# Designing a minibinder against a Roseococcus MarR regulator

The target was a MarR family transcriptional regulator from Roseococcus.

Target sequence: MDVHMHHMARKPLTADNAADACTAIRMECLAFAARRTANLISRAYAARLAPFGLEPSQFGVLIVVATGEADSARELADRLGIERSTLTRNLTRLLDAGLLVGVPGKGRRITYRLTATGRARLAEALPAWQEAQNAMQAQLRPGVADAARSSLEELRGAALELINAG

Starting binder sequence: NDLLTEEEIREIFNEFRRRAEAHGNLPASVQAEFEETAEMFLEAAASDDDDDDDDDDDMTAEEYMRRPFNPILRRYIEAQQ

All structures and effects described here came from computation, and none was measured in an experiment.

## Helix 2 and the acidic loop

The first step made two mutations in the binder, E to Y at position 36 in helix 2 and D to N at position 51 in an aspartate-rich loop. Predicted binding was reduced. Neither the starting design nor this variant could be placed reliably on the target, so no contacts explained the difference. The starting design remained the baseline.

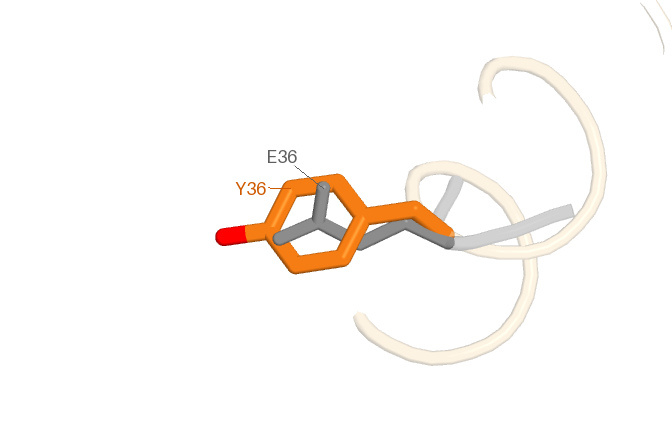
E to Y at binder position 36, with the old binder laid onto the new pose and no target residue near enough to draw; close-ups show old side chains in gray, new ones in orange and target residues in blue. Here and below, any dashes link polar atoms that lie close in one sampled model; some don't hold up in repeat predictions, and the text doesn't count them.

Next came D to Y at position 54 together with D to I at position 57, which left predicted binding unchanged. Replacing these loop charges with bulkier, more hydrophobic groups still gave no dependable binding mode, and neither mutation was kept.

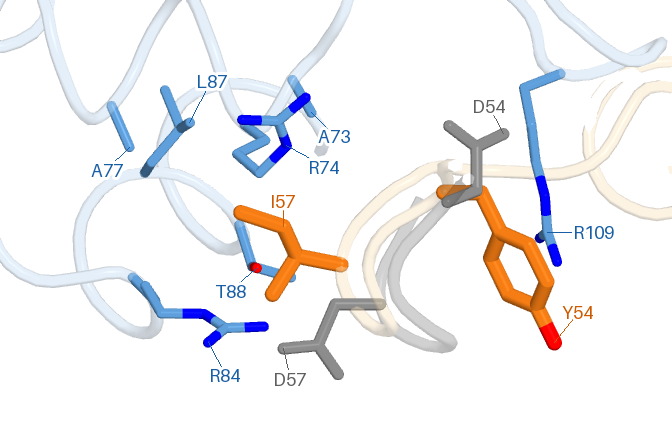
D to Y at binder position 54 and D to I at position 57, with target residues including R74, R84 and R109.

With D to Q at position 57 alone, predicted binding was again unchanged. The model did now place the binder, with its Q57 resting against the target's R84, but that contact brought no overall gain. The baseline kept D57.

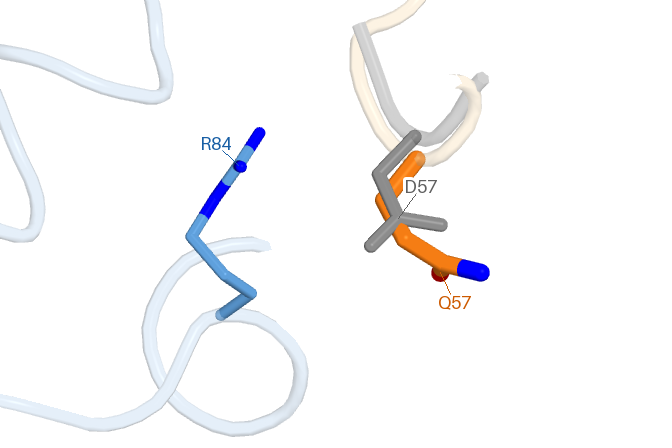
D to Q at binder position 57, beside the target's R84.

The following step, T to I at position 37, was computed to be favorable. Where the baseline had lacked a reliable placement, this variant docked with I37, in helix 2, against V101 on a target strand. Isoleucine keeps threonine's branched shape but replaces the hydroxyl with a larger hydrocarbon group. It probably suited the valine because the two could bury nonpolar surface without stranding a polar group. This design became the baseline.

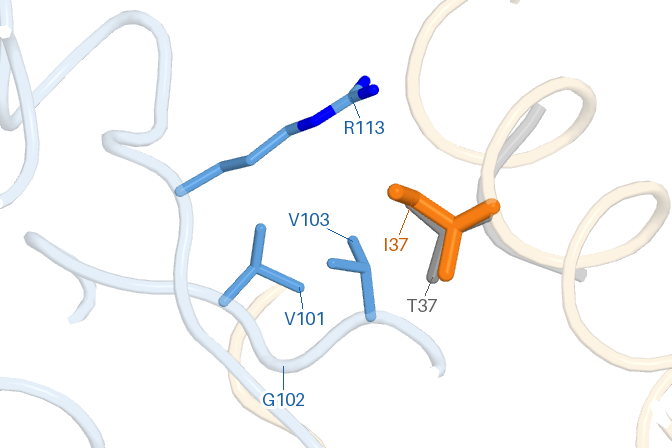
T to I at binder position 37, with the target's V101, G102, V103 and R113.

## Around the target's strands

Combining M to L at position 40 with A to K at position 61 left predicted binding unchanged. In binder helix 2, L40 lay against the target's V103 and P104, just as methionine had. In helix 3, K61 retained alanine's main-chain hydrogen bond with the target's R108. It also reached along target residues P104, R108 and I110 and hydrogen bonded to the backbone of G105 and G107. The cost of holding a flexible, positive side chain near an arginine may have offset those additions. Neither mutation was carried forward.

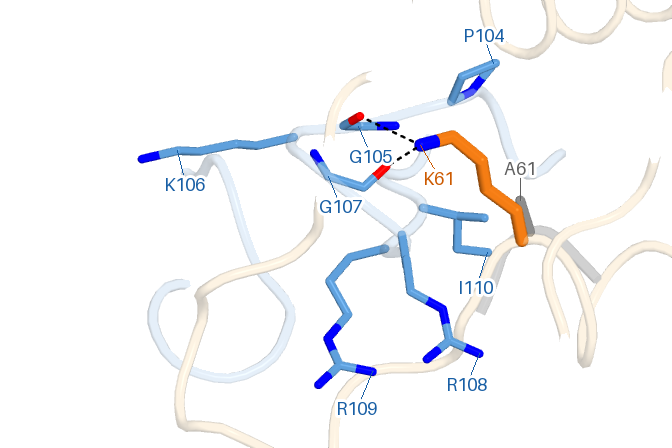
A to K at binder position 61, with the target stretch from P104 to I110.

Y to H at position 64, also in helix 3, was computed to be unfavorable. The tyrosine had lain against the target's G102 and I110 while hydrogen bonding to the G102 backbone. With histidine, the binder no longer had a trustworthy placement. A smaller, more polar ring probably could not supply the same combination of reach and nonpolar surface, and Y64 stayed.

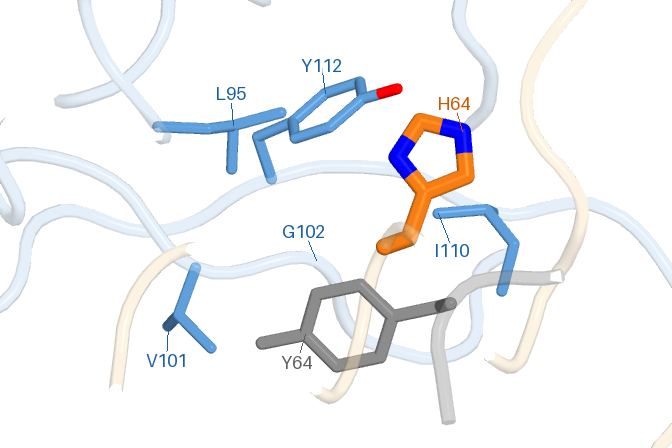
Y to H at binder position 64, with the target's L95, V101, G102, I110 and Y112.

Predicted binding was unchanged by F to A at position 69. Neither side chain made a persistent contact with the target from this binder loop, which likely explained why losing a whole aromatic ring mattered so little. The baseline retained F69.

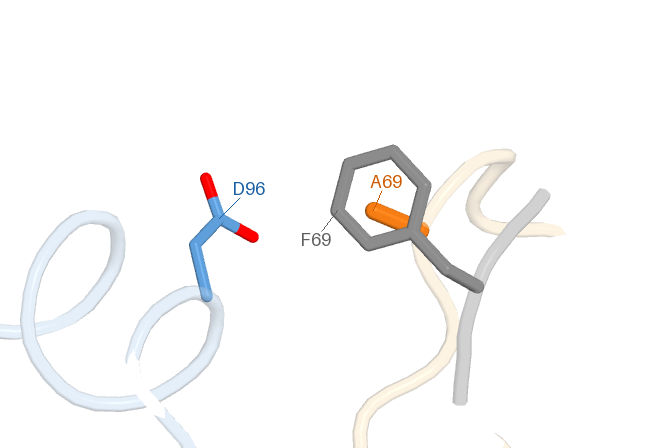
F to A at binder position 69, shown with the target's D96.

## Facing the target's arginines and T115

L to V at position 3 made no difference to predicted binding. Both residues, in the loop at the binder's N terminus, leaned on the target's R108. This contact apparently did not need leucine's extra length, and the mutation was not adopted.

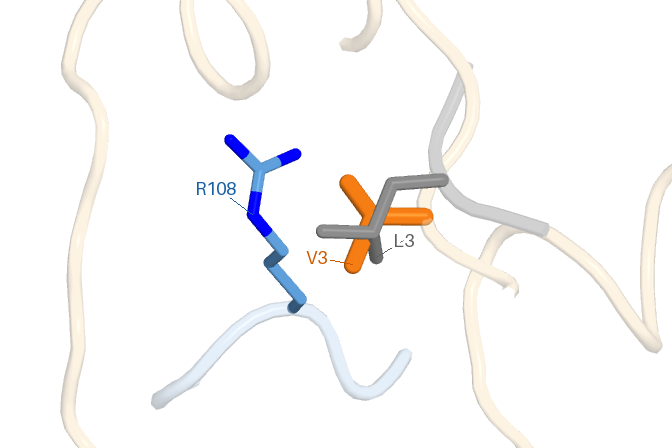
L to V at binder position 3, next to the target's R108.

The next step paired L to I at position 26 with D to P at position 54, and predicted binding improved. Position 26, in a binder loop, had no lasting target contact before or after. At position 54, aspartate had formed a salt bridge with the target's R74, whereas proline only grazed the target's R109.

The surrounding loop changed partners too. Binder D55 lost its salt bridge with target R84, but binder D52 gained one with target R109, and binder D56 settled against that arginine with a backbone hydrogen bond. Proline restricts the main chain and may have steered the loop toward R109, although neither mutation was tested alone. Both entered the baseline.

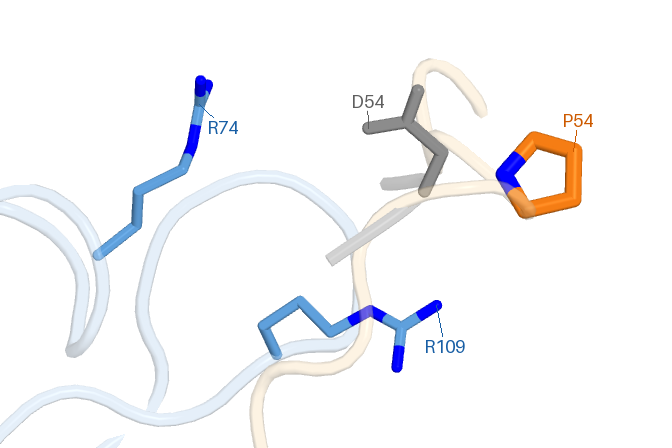
D to P at binder position 54, with the target's R74 and R109.

E to I at position 33, made with R to K at position 74, was computed to be strongly unfavorable. Binder E33, in helix 2, had rested against the target's T115. Binder R74, in helix 4, had lain against the target's D96 and formed a salt bridge with it. The variant could not be docked with any certainty. Isoleucine may have been a poor match for a polar neighbor, and lysine, though still positive, lacks arginine's broad hydrogen-bonding head. Either could have caused the loss, and both were discarded.

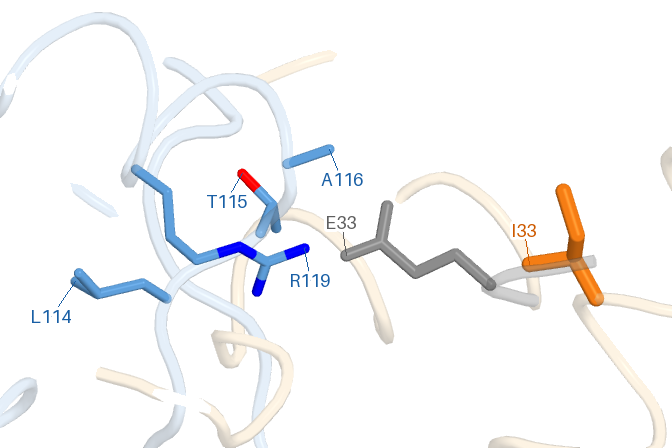
E to I at binder position 33, with the variant laid onto the earlier design's pose beside the target's L114, T115, A116 and R119.

Then came L to E at position 3 and D to E at position 58, which greatly improved predicted binding. E3 lay against the target's R108 as leucine had, now bringing a negative charge near it. In the acidic loop, D58 had formed a salt bridge with target R84, touched A73 and R109, and made backbone hydrogen bonds involving A73, R74 and R109. The longer E58 kept the A73 contact and the bond to the R74 backbone, but moved its salt bridge to R109.

Nearby, binder P54 settled against target R108 and R109, and binder D55 paired with target R74. Binder D56 let go of R109, and binder M59 lost a main-chain bond with target I110. The acids plausibly fitted the arginines better in this arrangement, but the gain could not be divided between the mutations. The pair became part of the baseline.

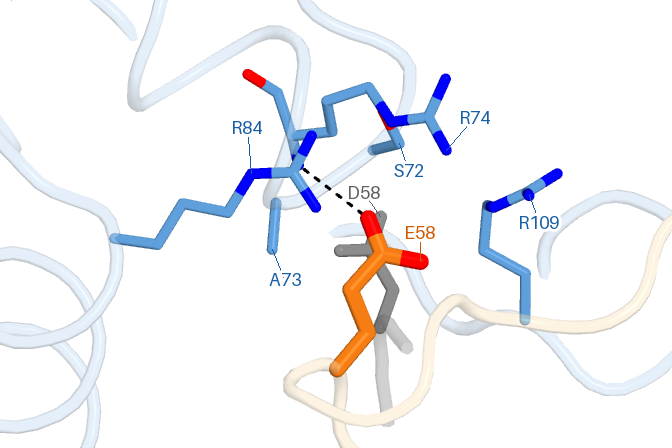
D to E at binder position 58, with the target's A73, R74, R84 and R109.

## The acidic loop and helix 3

D to E at position 53 with P to S at position 68 sharply reduced predicted binding. Binder D53 had made a backbone hydrogen bond with the target's R109, while E53 formed a salt bridge with it. In the loop after helix 3, P68 had made no steady contact, and S68 touched the target's V101.

Despite these new contacts, the binder shifted. Its E33 left target T115 and the A116 backbone for T117, and its E36 lost a salt bridge with target R113. Disturbing helix 2 may have cost more than the local additions supplied. The baseline stood.

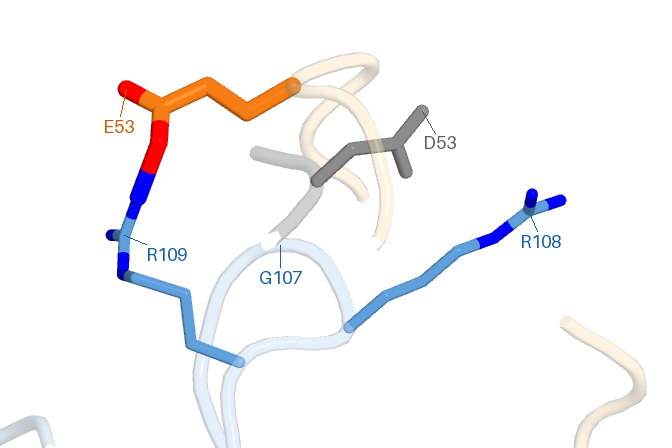
D to E at binder position 53, with the target's G107, R108 and R109.

Pairing D to E at position 53 with Y to H at position 64 was also computed to be strongly unfavorable. E53 kept the backbone bond with target R109 and added a salt bridge with R108. In this baseline, Y64 covered the target's L95, V101, G102 and I110 and hydrogen bonded to the G102 backbone. H64 lost L95, V101 and that bond, gaining a hydrogen bond to target Y112. Binder A61 also lost its main-chain link to target R108. The new polar contacts apparently could not compensate, and neither mutation was kept.

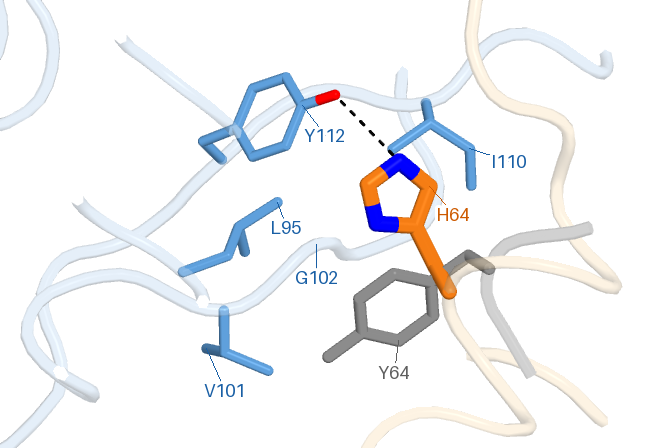
Y to H at binder position 64, among the target's L95, V101, G102, I110 and Y112.

When N to P at position 25 accompanied Y to H at position 64, predicted binding fell steeply. Binder loop position 25 had no stable target contact with either residue, so contacts could not explain any role it played. H64 held only the target's G102 and I110. The binder moved, separating its E33 from target T115 and A116, while its E36 traded target R113 for R119. Both mutations were dropped.

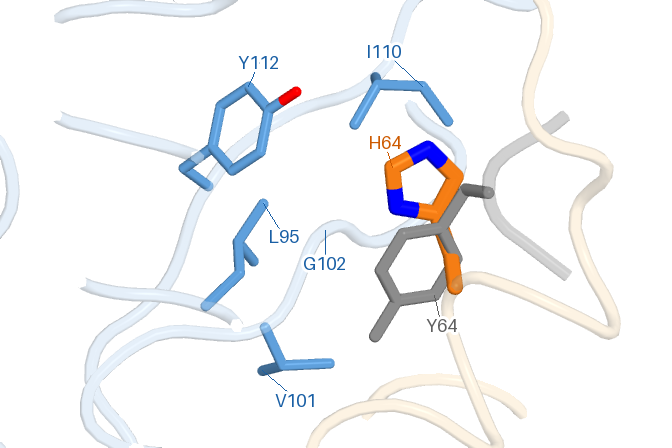
Y to H at binder position 64, with target residues including G102 and I110.

E to G at position 58, together with I to F at position 72, produced a large reduction in predicted binding. Glycine made a backbone bond with the target's R109, but gave up glutamate's salt bridge to it and the contacts with target A73 and R74. In binder helix 4, F72 met the target's V101 as isoleucine had. Losing the acid and loosening the loop was a plausible cause, though the bulkier ring could also have contributed. The baseline kept E58 and I72.

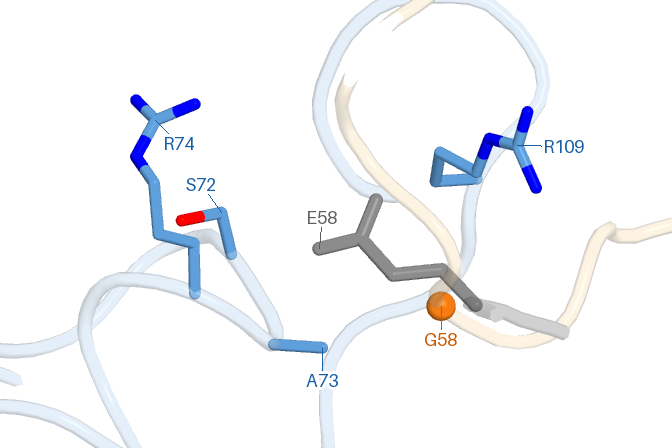
E to G at binder position 58, with the target's S72, A73, R74 and R109.

Y to H at position 64 plus R to Y at position 67 was computed to be highly unfavorable. Binder R67, in the loop after helix 3, had rested against target L95 and formed a salt bridge with D96. Y67 touched both and hydrogen bonded to D96, but lacked the complementary charge. H64 again lost target L95, V101 and the G102 backbone bond, and the binder shifted. Weakening these adjacent sites together may have compounded the damage, and neither mutation was retained.

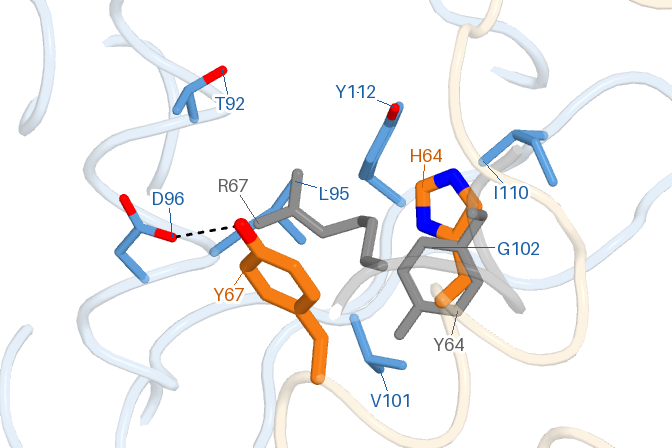
Y to H at binder position 64 and R to Y at position 67, with target residues including L95, D96, V101 and G102.

Y to H at position 64 on its own reduced predicted binding against this baseline. H64 touched the target's G102, P104 and I110, but missed L95, V101 and the backbone hydrogen bond. As the binder shifted, its I37 came away from target V101 and its E36 from target R113, suggesting that the tyrosine helped keep helix 2 seated too. The loss was smaller than in the paired variants, so the accompanying mutations at positions 25, 53 and 67 probably added penalties of their own. Y64 was kept.

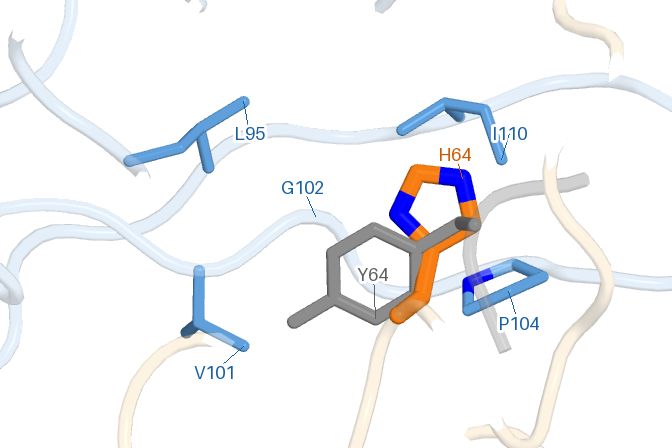
Y to H at binder position 64, with the target's L95, V101, G102, P104 and I110.

## The whole interface

The best design carried L to E at position 3, L to I at position 26, T to I at position 37, D to P at position 54 and D to E at position 58. Its predicted binding was greatly improved over the start, and its interface was modelled with confidence.

Final binder sequence: NDELTEEEIREIFNEFRRRAEAHGNIPASVQAEFEEIAEMFLEAAASDDDDDDPDDDEMTAEEYMRRPFNPILRRYIEAQQ

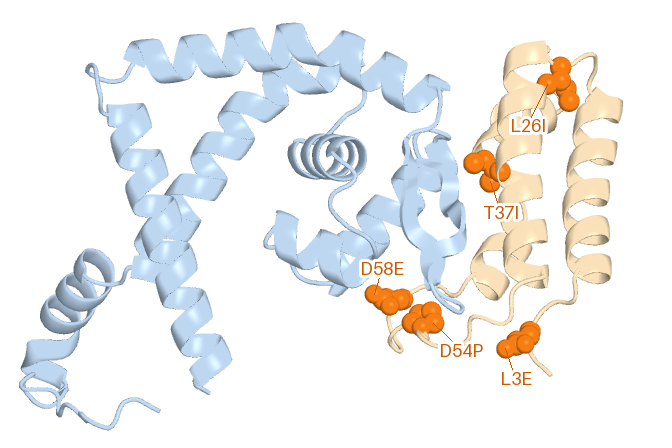
The final complex, with the target in pale blue, the binder in pale orange and side chains that differ from the start as orange spheres.

The predictions favored nonpolar cover for the target's L95, V101 to P104 and I110. Binder I37 and Y64 had the clearest support, since each was tested alone: position 37 suited a branched hydrophobe, and position 64 a ring able to span the patch and hydrogen bond to its backbone. Binder M40, F41, A44, M59, P71 and I72 completed that cover.

Around it, the models favored complementary charges. Binder D2 and E62 paired with target R108, and binder E36 with target R113. The loop acids D52, D55, D57 and E58 engaged target R74, R84 and R109, with binder P54 nestled against R108 and R109. The target's D96 was met by the binder's R67 and R74. Support for individual residues here was weaker, coming largely from modelled contacts and paired mutations.

The predictions argued most clearly against histidine at binder position 64. Less certainly, they warned against removing the acid at 33 or 58, lengthening D53, or replacing the arginines facing the target's D96. They favored keeping the nonpolar patch covered and helix 2 seated over adding contacts at the expense of either.